A binder for this site on the IraD/Gp25-like domain-containing protein from Oceanospirillum has to cover nonpolar side chains that lie among arginines, aspartates and an exposed loop. Covering a polar group strips it of water, so the problem is to bury hydrocarbon while leaving charges and hydrogen-bonding groups with suitable partners. All structures and binding effects described here are predicted by computation, and none has been measured.

Target sequence: MKAGLLRRLNDDVLQGDIEALAALLALQLQDLLNVRAGSCLSNLELGLPAISPVQLQGDTVQSQRLAKVIQLQVSRFEPRLQQSEVVAEGDKQGVMLFTLKSFFEQRYERYQAKYQIRIDSDSRVAVLCTGLQSIGPAHR

Starting binder, a 73-residue helical minibinder: HSARERFLIQQLKGERVHLRILINQYFDLRIAAAESEEEEEEIEEEMEEMLQSPIAPSAKDMRKFEELIKQHQ

Here is the predicted structure of the unmutated complex.
């Protein structure tokens, strides 16, 4: 198996490049999750359904269902993130928060990344990397 | 912006995201098939140039990459 992208990143500069990759992935996830499902005619499944965070305030069941939708979107459309898990963290004043935990591999090293996903009252999604750590050698 | 313009902007956003996904998928297949580090570097440069281009997404571009992906699978 060829790991071309991983090989292009040198170990000596890898930490800065890994942080940049994690931030790039956050921006690409943000773009993905801001697509309204049904609006992309070339792929109607891309993106999130219409969300009303105010109407979902306090509804733990529906918040967890939305977390699962987000998880499926990430798993389906961002394959560089492995074993993605999304958990609803609660809501307040029409703002919903989720945590995405995932893994990616770079240069034979495996990293755990954490992202905060925020959906504001206007249904706009923001994604920010909030944690990144090496967890050892990549899967053999 | 009018309601019609907002709808078209939303559609354009979705198509741009989908195009980027297809480009990434296609180049991942080409990198996996590469036979040398030099070939991988050339493929990654091509991908970076393509992703940096301000290409407006079109149905033709989508069909092009969908067809290329099928040919490599």
């Amino acid at each position: 198996m060829k790991a071309g992208l991983l090989r292009r990143l040198n170990d000596d500069v890898l930490q800065g490049d890994i942080e940049a990759l994690a931030a790039l992935l956050a921006l690409q996830l943000q773009d993905l999750l801001n697509v309204r499902a049904g609006s992309c005619l070339s792929n109607l499944e891309l993106g999130l359904p219409a969300i009303s965070p105010v109407q979902l305030q306090g509804d733990t069941v529906q918040s967890q269902r939305l977390a699962k939708v987000i998880q499926l979107q990430v798993s389906r459309f961002e394959p560089r993130l492995q074993q993605s898990e999304v958990v609803a963290e609660g809501d307040k004043q029409g703002v919903m928060l989720f945590t995405l935990k995932s893994f990616f591999e770079q240069r034979y090293e495996r990293y755990q990344a954490k992202y905060q996903i925020r959906i504001d009252s206007d249904s706009r999604v923001a994604v920010l990397c909030t944690g990144l750590q090496s967890i050892g050698p990549a899967h053999r | 912006h009018s309601a019609r313009e907002r709808f078209l902007i939303q559609q354009l956003k979705g198509e741009r995201v989908h195009l980027r996904i297809l480009i990434n998928q296609y180049f991942d297949l080409r990198i996996a098939a590469a036979e040398s580090e030099e070939e991988e570097e050339e493929i990654e440069e091509e991908m970076e140039e393509m992703l940096q281009s301000p290409i407006a997404p079109s149905a033709k571009d989508m069909r092009k990459f969908e067809e290329l992906i099928k040919q490599h699978q």

Helix 1 of the binder makes most of the starting interface. Its E15 and H18 hydrogen-bond to the target loop around S42, its V17 and I21 rest on nonpolar target side chains, and its R20 forms a salt bridge with target D31. Mutations always refer to the binder, and each candidate is built on and compared with the baseline, the best design so far.

## Candidate 1: K13R, E15V, V17N

With K13R, E15V and V17N, predicted binding is much weaker. No reliable bound structure emerges, so only the old contacts can guide an explanation. Binder E15 hydrogen-bonds to target S42 and the backbone of L41 and S42, which a valine side chain cannot do. Binder V17 sits against target D31, L32, V35 and L46, a mostly nonpolar patch that probably suits asparagine poorly. Binder K13 only grazes target V35. The first two losses are plausible causes, but cannot be separated.

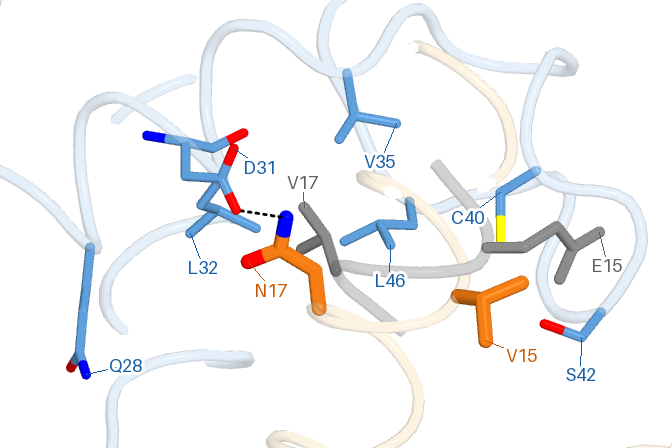
V17N and E15V near target D31, L32, V35, C40, S42 and L46, with old side chains in gray, new ones in orange and target residues in blue. Only one of the repeated predictions is pictured each time, with dashes for its possible hydrogen bonds; a bond that most other predictions lack is treated as absent in the text.

## Candidate 2: E15L, E40G, E44H

The predicted effect of E15L, E40G and E44H is strongly negative, and the binder again has no dependable placement. Leucine, like valine, cannot replace the hydrogen bonds of binder E15. In helix 2, E44H alters a residue that rests on target L5, while E40G puts a helix-destabilizing glycine at the edge of the interface. Any of these could contribute, and the starting design remains the baseline.

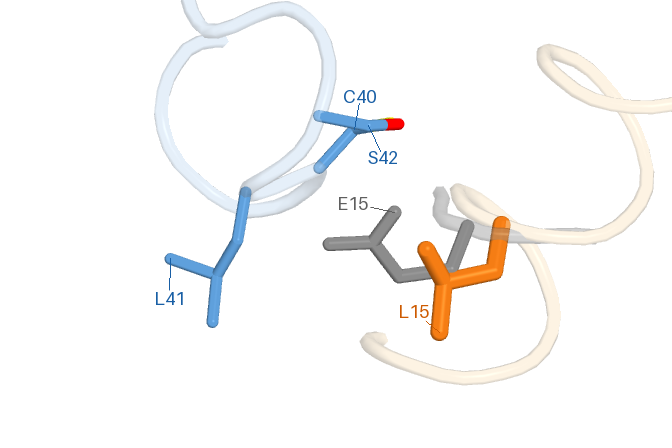
E15L beside target C40, L41 and S42.

## Candidate 3: M47L, E48V, M62V

M47L, E48V and M62V give stronger predicted binding. The contacts do not explain why: binder positions 47 and 48 have no consistent target partner before or after, and position 62, in helix 3, only brushes target S42 either way. Removing a charge from the very acidic helix 2, or replacing flexible methionines, may help indirectly. All three mutations enter the baseline.

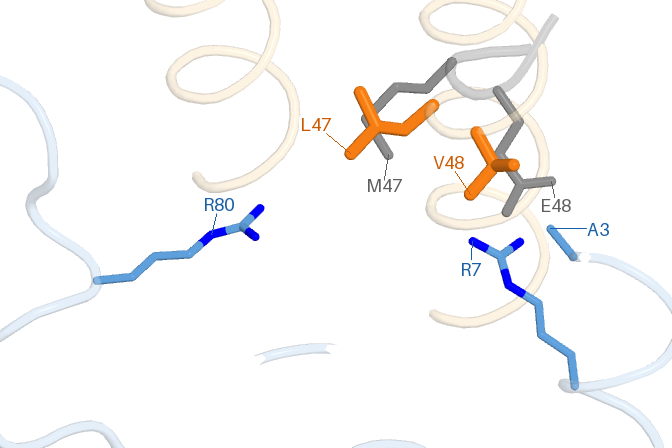
E48V and M47L, shown with target A3, R7 and R80.

## Candidate 4: E41I, V48I

Predicted binding is essentially unchanged by E41I and V48I. Binder E41 gives up a marginal contact with target R7, and neither isoleucine finds a steady partner. Extra hydrocarbon presumably earns little unless it is buried against something. The baseline stays.

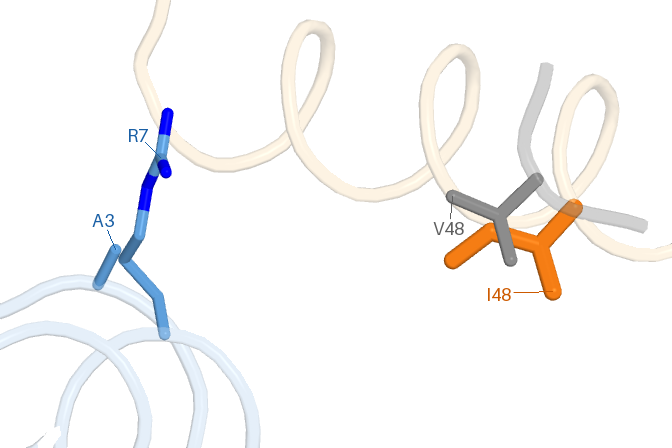
V48I, shown with target A3 and R7.

## Candidate 5: H18T, E37Y

H18T with E37Y makes predicted binding much weaker. Binder H18 lies against target C40, S42 and N43 and hydrogen-bonds to S42, whereas binder E37 has no regular contact in this baseline. Threonine is short, branched and less comfortable in a helix, and it may fail to reach across the loop as the ring does. That makes H18T the likelier cause, although there is no trustworthy bound structure to check.

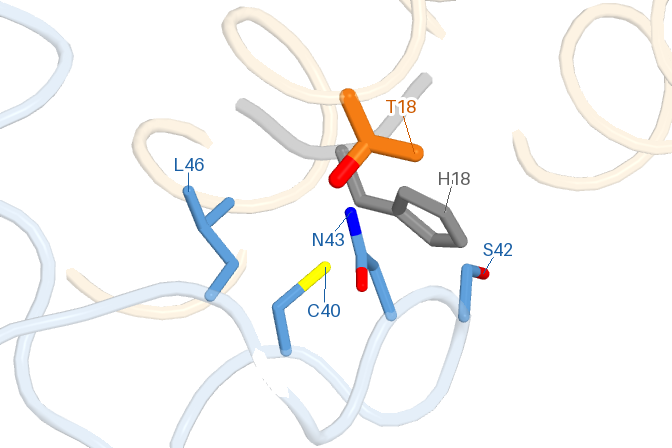
H18T near target C40, S42, N43 and L46.

## Candidate 6: E15R, E37R, V62I

For E15R, E37R and V62I together, the predicted effect is roughly neutral. Binder R15 loses the glutamate's hydrogen bonds and only skims target C40, binder R37 comes near the like charge of target R107, and binder I62 stays marginal at target S42. Meanwhile, binder V48 and Q52 gain contacts with target N10 and R7, respectively, which may compensate.

The hydrogen bonds of binder E15 are therefore not indispensable in every setting. A long polar side chain may be tolerated where valine and leucine are not, or the other mutations in candidates 1 and 2 may have done the damage. The baseline is unchanged.

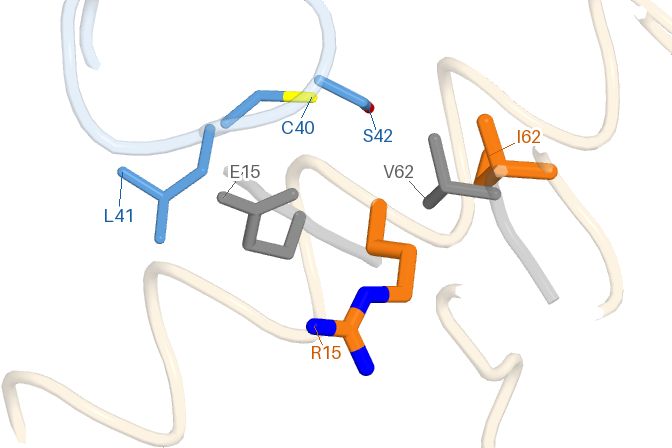
E15R and V62I beside target C40, L41 and S42.

## Candidate 7: N24Q, V62N

Predicted binding is weaker with N24Q and V62N. Binder Q24 keeps a faint contact with target R80 but no longer touches target Q28. Binder N62 gains a hydrogen bond to target S42, while binder H18 loses its own bond to that serine and binder Q11 comes off target L41. The new bond may simply displace an existing one, at some cost to the fit of helix 1. Neither mutation is kept.

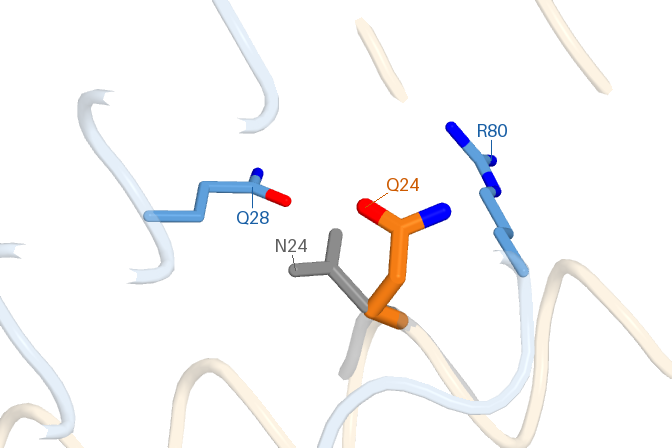
N24Q near target Q28 and R80.

## Candidate 8: G14A, H18Y

The predicted effect of G14A and H18Y is positive. Binder G14 only hovers near the target loop, but alanine's methyl group settles against target V35, S39 and C40; alanine also favors a helix more than glycine does. Binder Y18 keeps the histidine's packing on target C40, S42 and N43 and extends it to L46, without the hydrogen bond to S42.

The binder shifts, bringing its Q10 onto target S39 and taking its V17 off target L46. Fuller coverage of the loop probably accounts for the gain, and fits the idea that position 18 needs bulk more than a hydrogen bond. Both mutations are carried forward and share the credit.

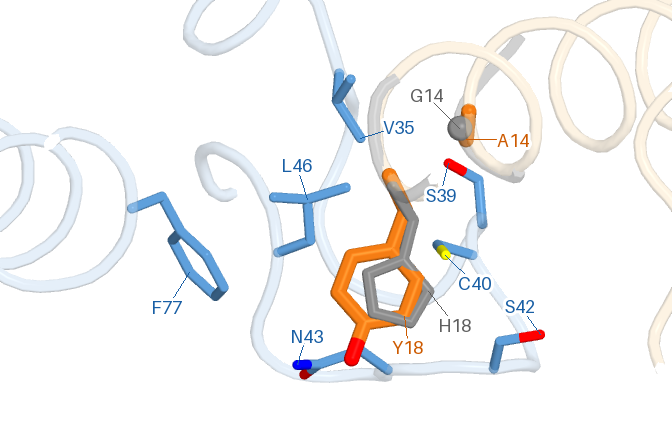
H18Y and G14A with target V35, S39, C40, S42, N43, L46 and F77.

## Candidate 9: A32K, E41Q

A32K and E41Q lead to stronger predicted binding. Neither new side chain does much directly: binder position 32 remains without a steady partner, and position 41 trades packing on target R8 for a light touch on R107.

The binder does move, however. Its R20 now rests on target Q28, and its N24 hydrogen-bonds to target Q28 and packs against R80, while its E15 loses packing on target C40. The benefit may come from this reseating of helix 1, perhaps helped by the reduced negative charge. This pair joins the baseline.

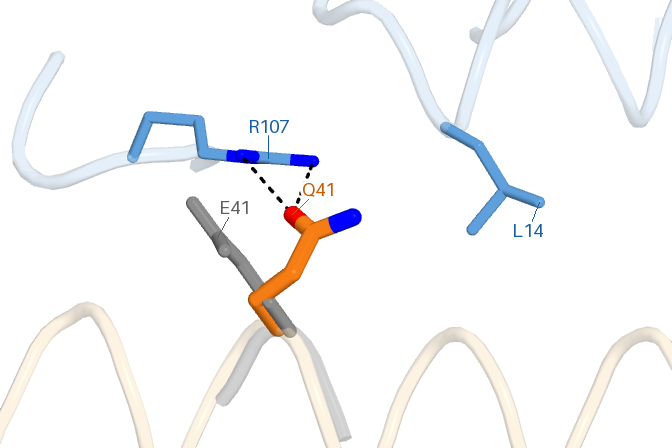
E41Q near target L14 and R107, with the old binder overlaid on the new pose.

## Candidate 10: D28Y, S36G

D28Y and S36G leave predicted binding about where it was. Binder Y28 lies against target P79 and R80, which the aspartate hardly reached, but the hydrogen bond from binder N24 to target Q28 disappears. The gain and loss may cancel. Binder position 36, in a loop, stays clear of the target. Neither mutation is adopted.

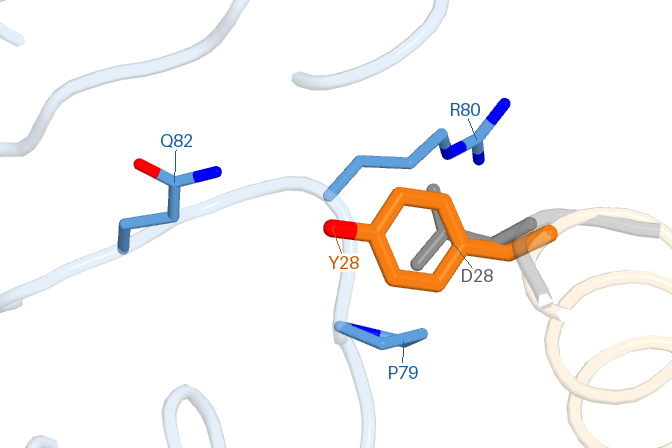
D28Y beside target P79, R80 and Q82.

## Candidate 11: F27R, E37G

With F27R and E37G, the predicted effect is negative. Binder F27 has no steady target contact, but arginine there brings a positive charge close to target R80. Binder E37 packs on target Y108 in this baseline, and glycine gives that up while probably loosening helix 2. Also lost are the salt bridge from binder E44 to target R107, and the packing of binder R20 on target D31 and binder V48 on target N10. Both mutations are plausible liabilities.

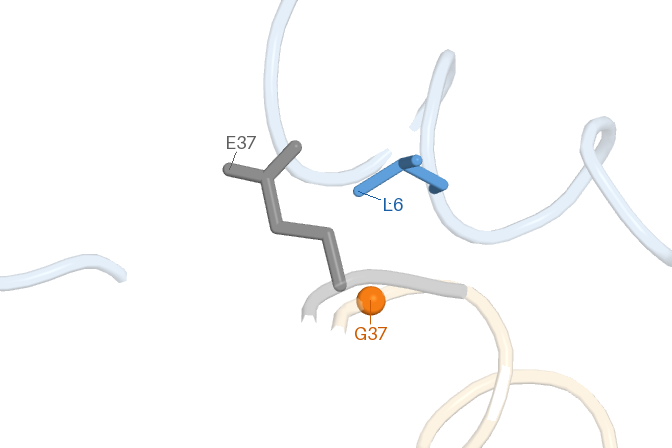
E37G, shown with target L6 and with the old binder overlaid on the new pose.

## Candidate 12: F27R, S36G, Q52K

Predicted binding is much weaker for F27R, S36G and Q52K. Binder K52 grazes target L5 instead of R7 and D11, and binder positions 27 and 36 make no lasting contact. The binder shifts, and its E15, I21 and V62 gain packing on target C40, L46 and S42, respectively. Helix 2, though, loses its hold on target Y108, R107 and N10, which may outweigh those gains.

Binder R27 is not close to target R80 here, so that repulsion cannot be a general explanation. The phenylalanine might instead support the binder's own fold.

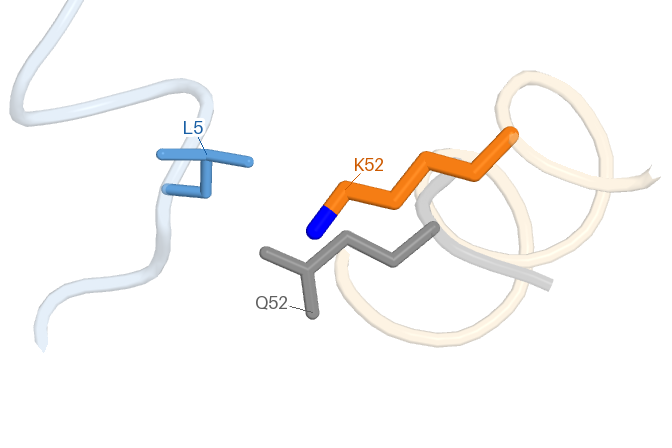
Q52K near target L5, with the old binder overlaid on the new pose.

## Candidate 13: Q25K, F27R

Combining Q25K and F27R weakens predicted binding. Binder Q25 hydrogen-bonds to the backbone of target R76 and rests on P79, and lysine does neither here. Binder R27 again approaches target R80. As the binder moves, its R20, N24 and E37 lose their packing on target D31, R80 and Y108, respectively. Added positive charge beside target arginines may be part of the cost, though F27R has not been tried alone.

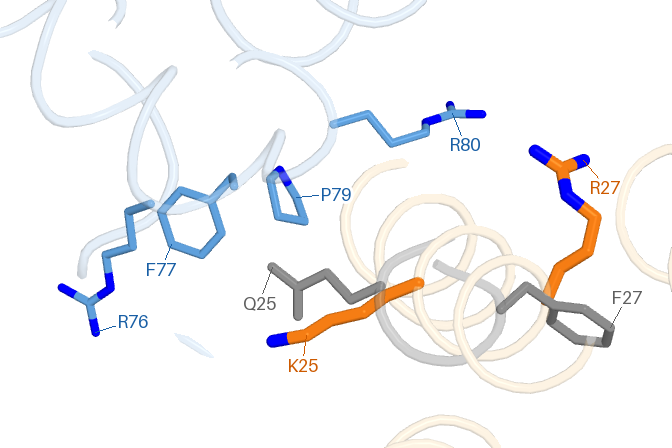
Q25K and F27R near target R76, F77, P79 and R80.

## Candidate 14: V17I, Q25K, L51Y

The predicted effect of V17I, Q25K and L51Y is negative. Binder I17 touches target D31 and V35 just as valine does, so its extra carbon finds no new partner. Binder K25 keeps contact with target P79 but lacks the hydrogen bond to the R76 backbone. Binder Y51 newly reaches target L9, yet this brings no net benefit. Either the lost bond or the bulk of the tyrosine could be responsible.

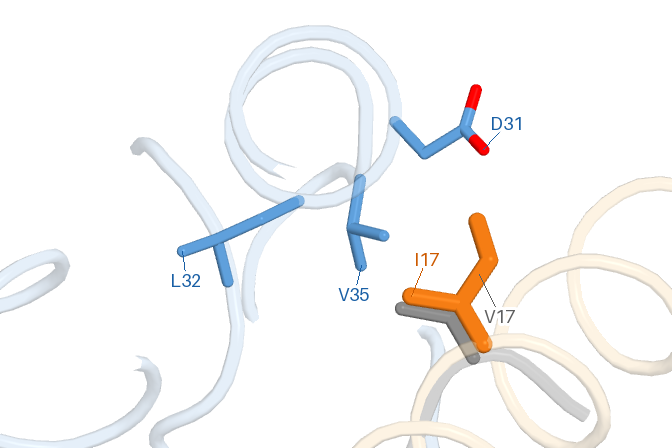
V17I against target D31, L32 and V35.

## Candidate 15: V17I, Q25K, D28Y

V17I, Q25K and D28Y produce little change in predicted binding. Binder I17 and K25 behave as in candidate 14. Binder Y28 covers target P79 and R80, while binder R20 loses packing on target Q28 and D31.

This candidate differs from the previous one only in carrying D28Y instead of L51Y. Tyrosine at 28 may offset the cost of Q25K, or tyrosine at 51 may have been the real burden. The baseline holds.

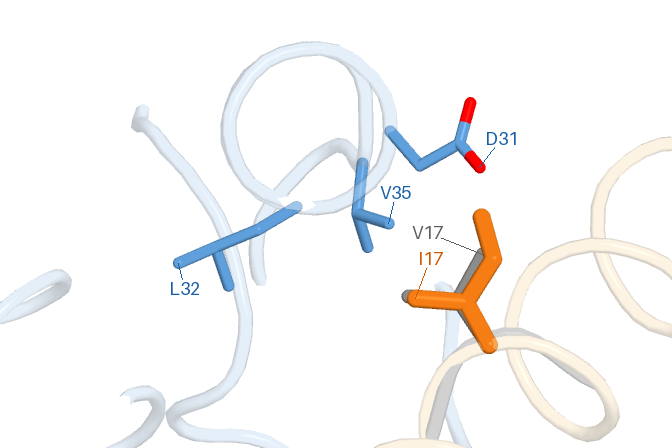
V17I, shown with target D31, L32 and V35.

## Candidate 16: E37Y, Q41A

E37Y and Q41A yield weaker predicted binding. Binder Y37 gives up the glutamate's packing on target Y108 and only skirts R7 and R107, while binder A41 loses the glutamine's slight contact with target R107. Binder R20 and V48 also lose packing on target D31 and N10, respectively. As in candidate 11, changing position 37 accompanies a looser helix 2 interface, though neither case isolates it.

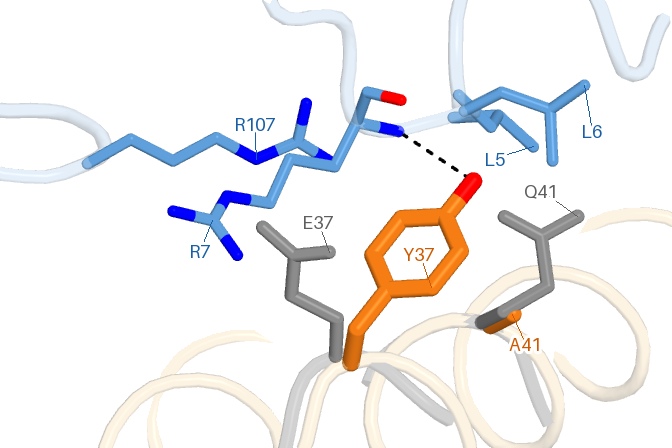
E37Y and Q41A with target L5, L6, R7 and R107, the old binder overlaid on the new pose.

## The resulting design

Candidate 9 is the best design overall. It carries G14A, H18Y, A32K, E41Q, M47L, E48V and M62V, its interface is modelled with confidence, and its predicted binding is much stronger than that of the starting binder.

Final sequence: HSARERFLIQQLKAERVYLRILINQYFDLRIKAAESEEEEQEIEEELVEMLQSPIAPSAKDVRKFEELIKQHQ

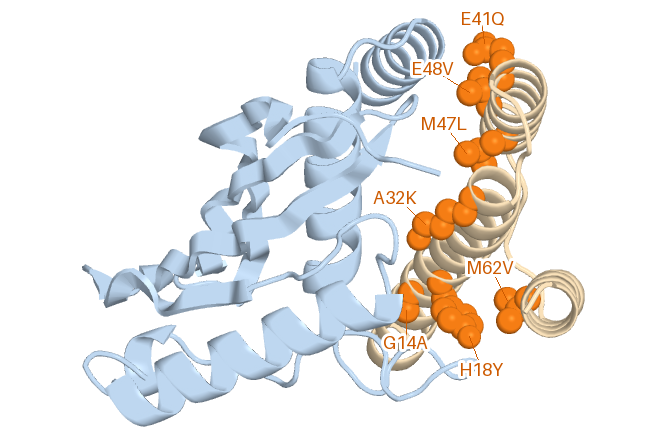
The whole final complex, with the target in pale blue, the binder in pale orange and side chains that differ from the start as orange spheres.

## What this target wants

The predictions favor a helix fitted closely along the target loop from V35 to L46, with a small alanine at binder position 14 and a large aromatic ring at 18. Binder E15 supplies hydrogen bonds to target L41 and S42, although a candidate with arginine there holds level. Nonpolar side chains at binder positions 17 and 21 cover target V35 and F77. Polar ones complete the helix: binder R20 pairs with target D31, binder N24 bonds to target Q28, and binder Q25 bonds to the backbone of target R76.

On helix 2, the favored design uses E40 and E44 to pair with target R140 and R107, respectively. Binder E37 rests on target Y108, binder E45 on target L14, and binder V48 on target N10 and L14.

Mutations come in groups here, so the warnings are provisional. The predictions disfavor designs with valine or leucine at binder position 15, asparagine at 17, threonine at 18, arginine at 27, or glycine or tyrosine at 37. They also suggest judging each new contact by what it displaces, since a gained hydrogen bond or ring contact often comes with a loss elsewhere.